# Reshaping a minibinder against Craniofacial development protein 2-like

The surface this binder covers is a largely hydrophobic patch of beta strands, bordered by loops and a helix. It belongs to Craniofacial development protein 2-like from Plakobranchidae. Everything here, structures and binding outcomes alike, comes from computational prediction rather than measurement.

Target sequence: MDLNIILVYVPTSTSSEEEIKTFYEELEKAMSECTSQDPLIIMGDFNAKVGHHGNEKAVGKHGLGIKNEQGEQLVTWCDEHGLIIGNTCFEQPARRKWTWKQPGYNARNQIDFILVKERFRNALLSAKSYPGADCYSDHIPVIAKFRL

Starting minibinder, 94 residues: RRRLPPLPPDSPGSRRFVLDGIPENQANPAITLEDGTAEIEGPFARDPDAPEPPRAQFLILPLSPDGTLSGDSRNMSDEELRAIAEAHEEWRRQ

Modelled complex:
């Protein structure tokens, strides 16, 4: 059995519809290299806002903010592939949800996500942002704990 | 205030892994395996002045049935990554 971890970094130049489509196709190919029975964690900066409201199975009740166009694409893709957005699934203070502070503004957003296979949802024990982390970044780390 | 760069040292029964293509001093990608659990730190804090990382990176941790590391971790091979790139190029030609 393998634990498969896919880290994604969406460059700022991937905003075009064609580039976004290409990104998801490459991610699908990477997922196809993983045995379907093995646990999978996909995490990274998706540059997308998924919110906390919806009938989609992929988004939990506790996400931060309001879904945007990029978030609609991510949520739809997750629904299609039986994935859930893990750091929208835990009741916690807003300081444990945001992942990015917009430079020059007081806005804090959730745009970095941890995706897990739905059938392994109960293995995801926590997913928290750590705003007290002292780092050279307008992003803050998210730490996930996953029972194997 | 700024988190100082050192991660906690490894302990007997836990392991930390560094992903390829991420500079050690600006990202703190840490996967700790301990007693049948994995603690994964990410998405990684990034230095805004650092080079943009690769679009995707893949780490595979082979596990025994009890959830411990059964072999060496590996990144996805260059051949696997090339296959992804070739599928993208073929799509673009259609």
């Amino acid at each position: 059995m393998d634990l498969n971890i896919i880290l994604v970094y969406v460059p700022t130049s991937t905003s075009s519809e064609e580039e976004i489509k290409t990104f998801y196709e490459e991610l699908e190919k990477a997922m196809s290299e993983c045995t379907s029975q093995d646990p999978l964690i996909i995490m990274g900066d998706f540059n997308a806002k998924v919110g906390h409201h919806g009938n989609e199975k992929a988004v939990g009740k506790h996400g931060l903010g309001i879904k945007n166009e990029q978030g609609e694409q991510l949520v739809t893709w997750c629904d299609e592939h039986g994935l859930i957005i893990g750091n929208t699934c835990f009741e916690q203070p807003a300081r444990r949800k945001w992942t990015w502070k917009q430079p020059g503004y007081n806005a804090r957003n959730q745009i970095d996500f941890i995706l897990v296979k739905e059938r392994f949802r109960n293995a995801l024990l926590s997913a928290k942002s750590y705003p007290g982390a002292d780092c050279y970044s307008d992003h803050i780390p998210v730490i996930a704990k996953f029972r194997l | 205030r700024r988190r100082l760069p050192p991660l906690p040292p490894d302990s007997p029964g836990s392991r930390r892994f560094v992903l390829d293509g991420i500079p050690e001093n600006q990202a703190n990608p840490a996967i700790t395996l301990e007693d049948g659990t994995a603690e994964i730190e990410g998405p990684f804090a990034r230095d805004p002045d650092a080079p943009e990382p690769p679009r995707a990176q893949f780490l595979i941790l082979p596990l025994s049935p009890d959830g411990t590391l059964s072999g060496d971790s590996r990144n996805m091979s260059d051949e696997e990554l090339r296959a992804i790139a070739e599928a993208h190029e073929e799509w673009r030609r259609q």

The binder initially attaches through two strands. Its A38, I40 and G42 form backbone hydrogen bonds with target F146, A144 and V142, while its Q57, L59 and L61 pair with target L7, I5 and L3. Every replacement is in the binder, chosen by a script and applied to the best design so far.

## Design 1: L to R at position 33, E to P at position 52

Binder L33 grazes target L3 and L148, while binder E52 rests on target P11 and hydrogen-bonds to the T12 backbone. My guess from the prediction is that arginine and proline here weaken binding.

The model finds no reliable placement, and the pair is dropped. Arginine may bring charge too near hydrophobic residues, and proline cannot make glutamate's hydrogen bond, but either could be responsible.

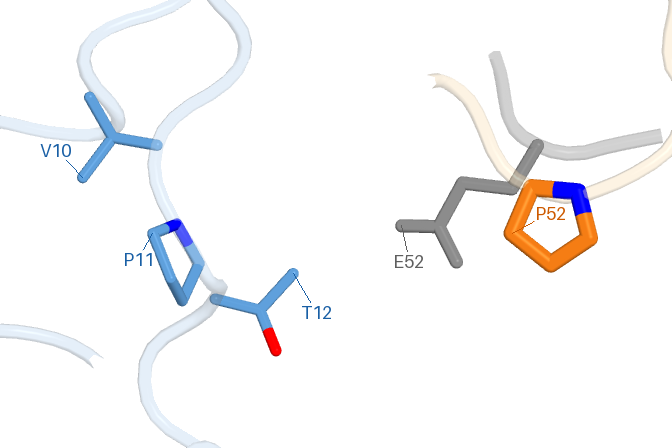
E to P at position 52 beside target V10, P11 and T12, with the old side chain gray, the new one orange and target residues blue. Throughout, dashed lines are the polar contacts of just the one model drawn; only those that persist from model to model count as bonds in the text.

## Design 2: G to W at position 36, I to V at position 60, G to Y at position 67

Binder G36 forms a backbone hydrogen bond with target L148, which binder G67 brushes. Binder I60 lies against target D2. The triple variant is predicted to show weaker binding than the starting design.

Its docking is too uncertain to give contacts. Both glycines become large aromatics, which might crowd their neighbors or disfavor the local backbone shape.

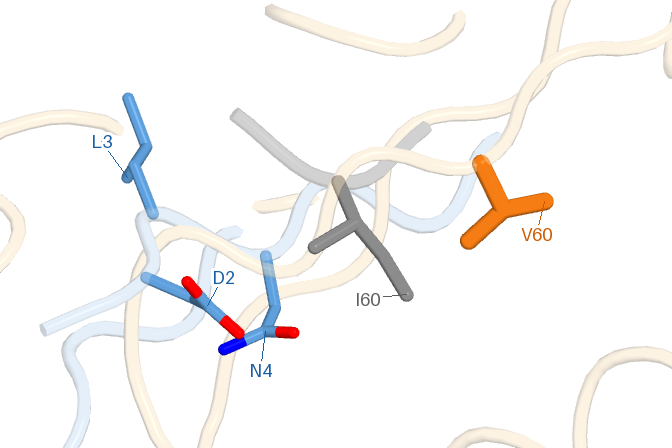
I to V at position 60, overlaid on the earlier pose, with target D2, L3 and N4.

## Design 3: I to F at position 31, G to V at position 36

Binder I31, in a strand, contacts target I5, and the binder's loop residue G36 bonds to the backbone of target L148. Here is the call for phenylalanine and valine: predicted binding is down.

No convincing complex emerges. Branched valine may resist a bend that glycine allows, although the extra bulk at position 31 could also matter.

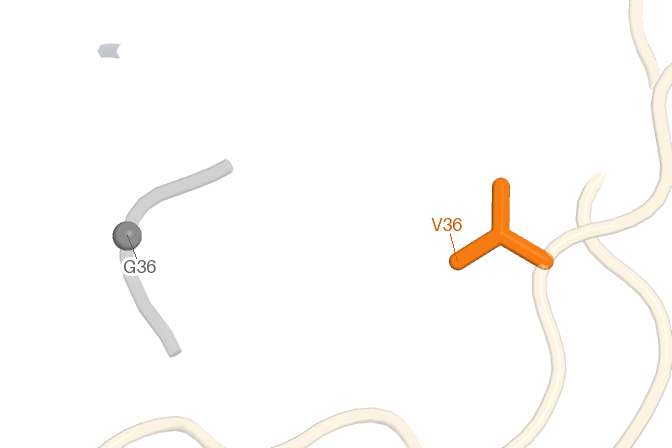
G to V at position 36, overlaid on the earlier pose, with no target residue near enough to draw.

## Design 4: I to E at position 60, L to E at position 61

Binder I60 touches target D2, and its strand neighbor L61 meets target L3 through both backbone and side chain. In the model, two glutamates render the binder less sticky toward the target.

The bound arrangement is unresolved. Plausibly, one negative charge is repelled by target D2 while the other removes hydrophobic cover from target L3.

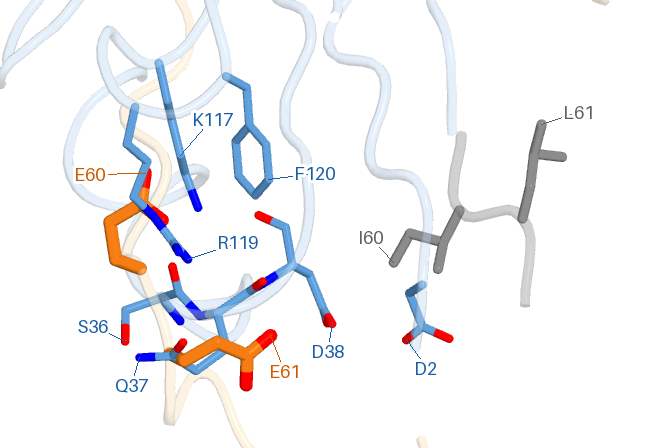
I to E at position 60 and L to E at position 61, overlaid on the earlier pose, with target residues including D2, D38 and K117.

## Design 5: P to E at position 54, H to L at position 88

Binder P54, in a loop, skims target Y9, while H88 in the binder's helix has no lasting target contact. Tried glutamate and leucine; binding to the target drops, per model.

There is no trustworthy pose to explain this. Losing proline might loosen the loop that leads into an interface strand.

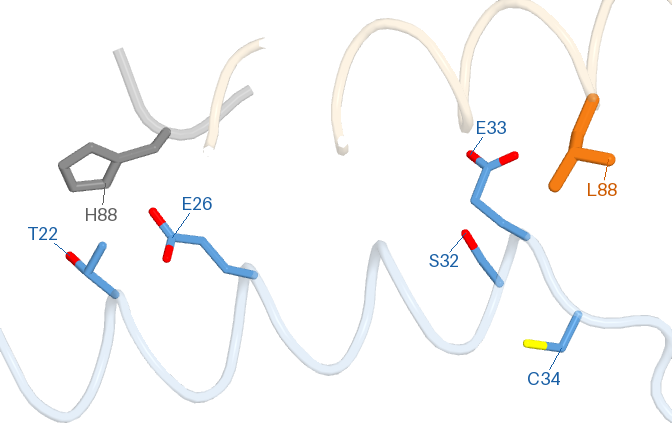
H to L at position 88, overlaid on the earlier pose, with target residues including T22, E26 and E33.

## Design 6: E to L at position 52, M to I at position 76

Binder E52 contacts target P11 and the T12 backbone, whereas the binder's loop residue M76 has no regular target partner. My guess from the prediction is that leucine and isoleucine leave binding about unchanged, so the starting design stays.

Binder L52 leans on target T12 without the hydrogen bond, and binder I76 remains unengaged. Binder F44 gains target M43 and G44 as binder P43 loses target G44 and D112. The glutamate's hydrogen bond seems dispensable in this setting.

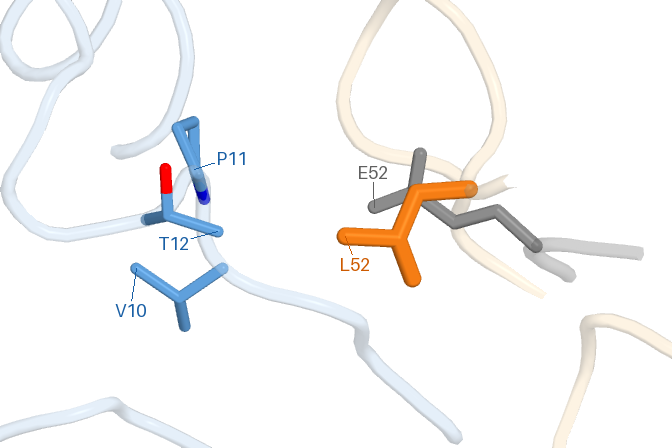
E to L at position 52, with target V10, P11 and T12.

## Design 7: R to Y at position 1, E to Q at position 80

The binder's terminal R1 only just reaches target D134, and its helical E80 makes no steady contact. This variant is expected to show binding on par with the starting design, which is retained.

Neither new side chain engages the target. A salt bridge appears between binder E39 and target K145 while one between binder R46 and target D45 disappears, perhaps an even trade.

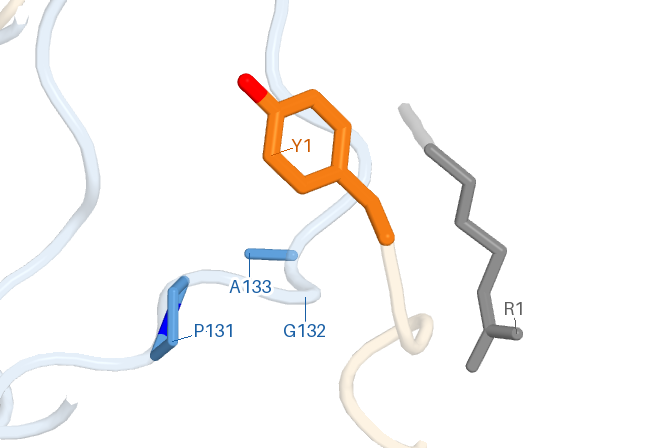
R to Y at position 1, with the old binder overlaid on the new pose beside target P131, G132 and A133.

## Design 8: T to V at position 37, P to T at position 62

Each position sits in one of the pairing strands. Binder T37 lightly touches target K145 through L148, and binder P62 grazes target M1 and D2. Here is the call for valine and threonine: predicted binding is sharply up, and both are carried forward.

Binder V37 settles against target L125, while binder T62 contacts target D2 and hydrogen-bonds to N4. Elsewhere, binder E39 gains a salt bridge to target K145, and binder R55 loses one to target E26. The strand pairing also slides, so binder Q57 now faces target Y9 instead of L7.

Valine suits both a strand and a leucine neighbor. Threonine favors strands too, and supplies the backbone NH that proline lacks. Either replacement, or both, could drive the gain.

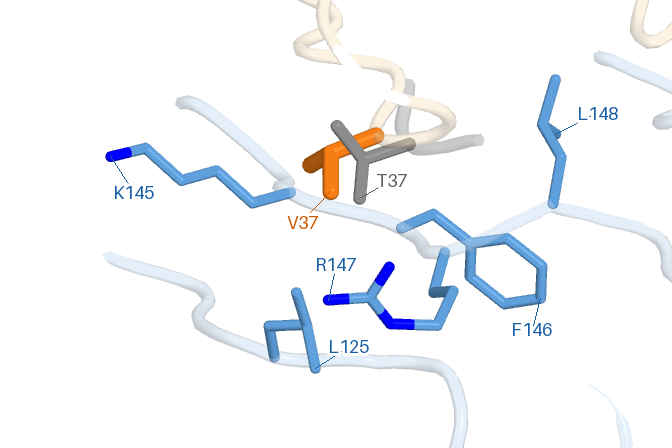
T to V at position 37, with target L125 and K145 through L148.

## Design 9: G to I at position 36, D to K at position 72

Binder G36 still bonds to target L148, and binder D72, in a strand, sits near the like charge of target E33. In the model, isoleucine and lysine render the binder far less sticky than design 8.

Binder K72 does form a salt bridge with target E33. However, binder I36 loses the backbone bond and merely brushes target L3 and I5, the pose shifts, and binder V37 leaves target L125. Losing glycine probably costs more than the charge pair returns, though the effects are not separated.

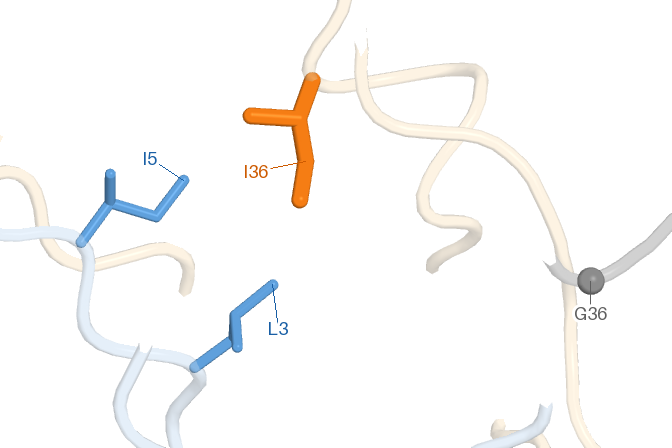
G to I at position 36, with the old binder overlaid on the new pose beside target L3 and I5.

## Design 10: V to M at position 37, Q to W at position 57

Binder V37 rests on target L125, and binder Q57 both pairs with and lies against target Y9. Tried methionine and tryptophan; binding to the target rises, per model, making this the best design so far.

Binder M37 keeps target L125 and also reaches K145 and R147, whose long side chains offer nonpolar stems. Binder W57 keeps the same interactions with target Y9. Nearby packing rearranges, with binder I31 replacing I40 against target I5 and binder A38 regaining target L148. The larger side chains may bury more surface, but neither can be credited alone.

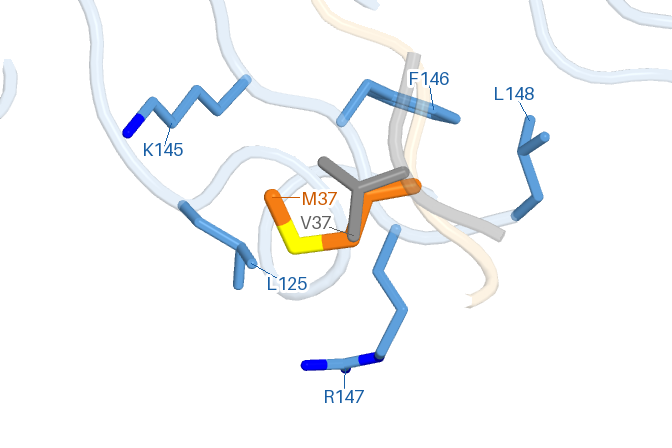
V to M at position 37, with target L125 and K145 through L148.

## Design 11: R to K at position 46, L to A at position 61

The binder's loop residue R46 lies against target Y9 and hydrogen-bonds to it, while binder L61 pairs with target I5. This variant is predicted to show much weaker binding than design 10.

Those interactions survive, and binder K46 adds a backbone hydrogen bond to target S137, so local contacts do not explain the drop. Farther away, binder R1, E52 and R74 lose interactions with target E33, T12 and K29, respectively. Alanine, smaller and less suited to strands than leucine, may undermine the strand's support.

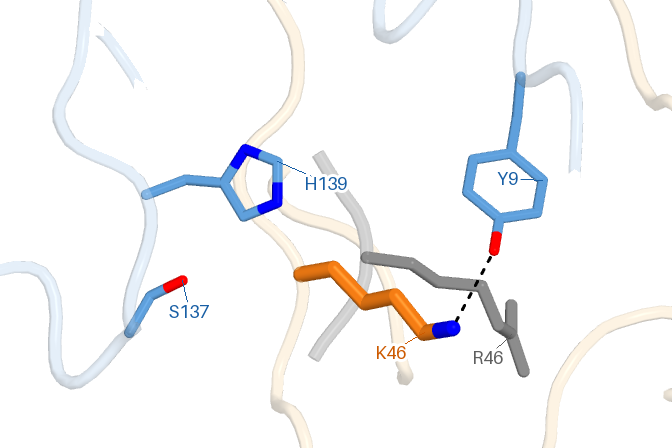
R to K at position 46, with target Y9, S137 and H139.

## Design 12: F to E at position 44, P to R at position 53, I to L at position 60

In the binder's loops, F44 covers target M43 and G44, and P53 rests on target Y9. Binder I60 now contacts target I6 and A30. Here is the call for these replacements: predicted binding is far down from design 10.

Binder E44 only grazes target H139, binder R53 scarcely reaches target Y9, and binder L60 trades target A30 for C34. Putting charges in place of two nonpolar loop contacts is a likely cause, though position 60 may contribute.

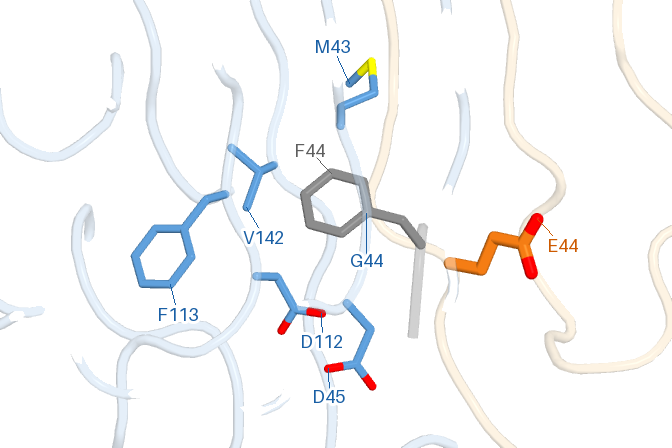
F to E at position 44, with target residues including M43, G44, D45 and D112.

## Design 13: M to V at position 37, I to L at position 40, M to F at position 76

Binder M37 touches target L125, K145 and R147. Binder I40 pairs with target A144 and contacts M43, while binder M76 has no steady target partner. In the model, these replacements render the binder stickier than design 10, and all three are kept.

Binder L40 retains the backbone bond and spans target I5, I41 and M43. Binder V37 gives up target R147, and binder F76 remains unengaged. Leucine branches farther from the backbone than isoleucine and may fit this hydrophobic patch better, although it is never tested alone.

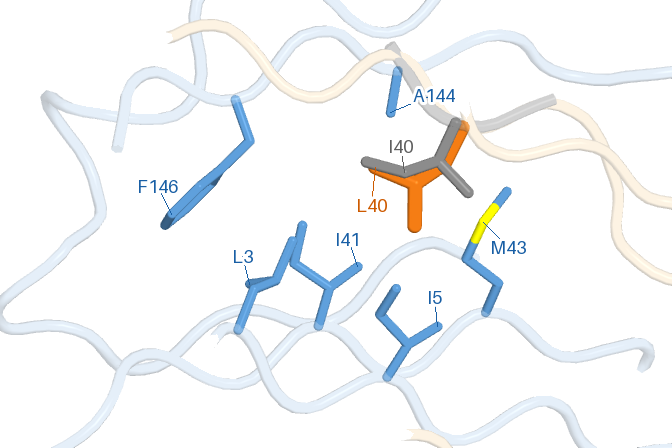
I to L at position 40, with target residues including I5, I41, M43 and A144.

## Design 14: I to L at position 22, W to Q at position 57

Binder I22, in a loop, has no persistent target contact, while binder W57 pairs with and rests on target Y9. Tried leucine and glutamine; binding to the target holds roughly steady, per model, and design 13 stays.

Binder Q57 preserves both interactions with target Y9, which binder L22 lightly touches. This suggests that backbone pairing matters more at position 57 than tryptophan's ring does.

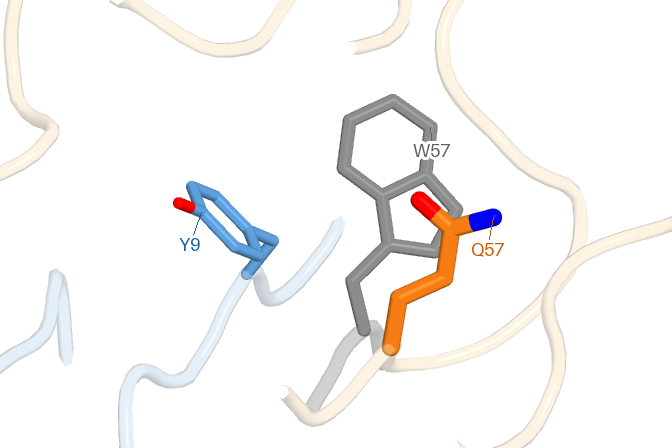
W to Q at position 57, with target Y9.

## Design 15: L to I at position 19, A to G at position 38, L to I at position 61

The binder's loop residue L19 skims target L7. Binder A38 pairs with target F146 and touches L148, while binder L61 pairs with and covers target I5. My guess from the prediction is that these replacements greatly weaken binding relative to design 13.

The backbone bonds persist, and binder I19 still skims target L7. But binder G38 loses target L148, the side chain of binder I61 moves to target L7, and binder V37 loses target L125. Flexible glycine may loosen its strand, and the changed branching at position 61 could add to the cost.

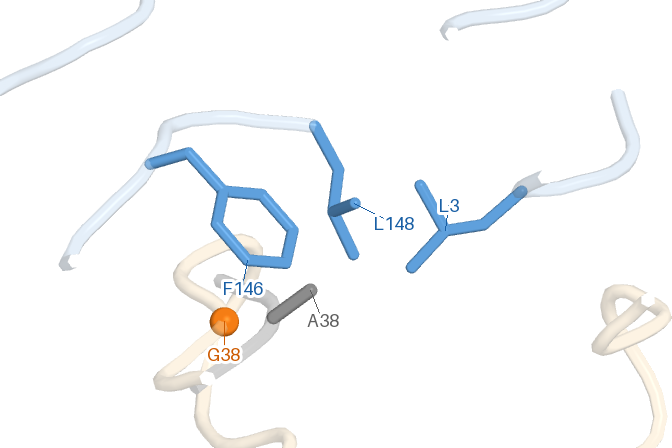
A to G at position 38, with target L3, F146 and L148.

## The resulting binder and what this target wants

Design 13 is the best overall, with predicted binding far better than at the start. It carries T to V at position 37, I to L at position 40, Q to W at position 57, P to T at position 62 and M to F at position 76.

Final sequence: RRRLPPLPPDSPGSRRFVLDGIPENQANPAITLEDGVAELEGPFARDPDAPEPPRAWFLILTLSPDGTLSGDSRNFSDEELRAIAEAHEEWRRQ

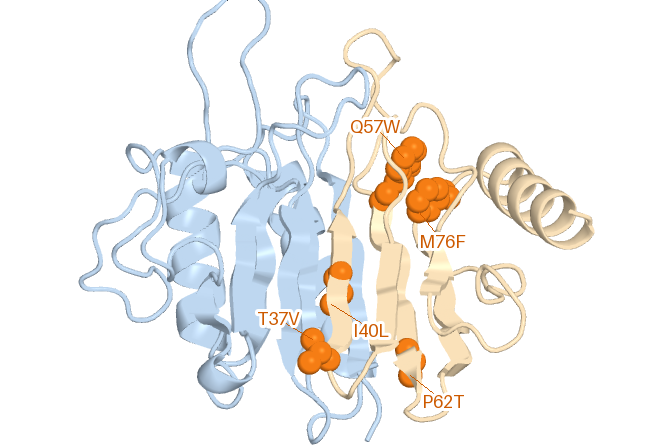
The final complex, with the target pale blue, the binder pale orange and side chains that differ from the start as orange spheres.

The predictions favor two paired binder strands backed by nonpolar packing. Along target V142 to L148, they favor binder glycine at 36, valine or methionine at 37, alanine at 38 and leucine at 40. Along target L3 to Y9, they favor hydrophobic binder residues at 58 to 61, particularly leucine at 61, followed by threonine at 62. Position 57 accepts glutamine or tryptophan. In the loops, binder F44 and P53 provide nonpolar cover around target Y9.

The predictions disfavor designs with bulk at binder position 36, glycine at 38, proline at 62, or charge at 44, 53, 60 or 61. Because every design changes several residues together, these preferences for individual positions remain inferences.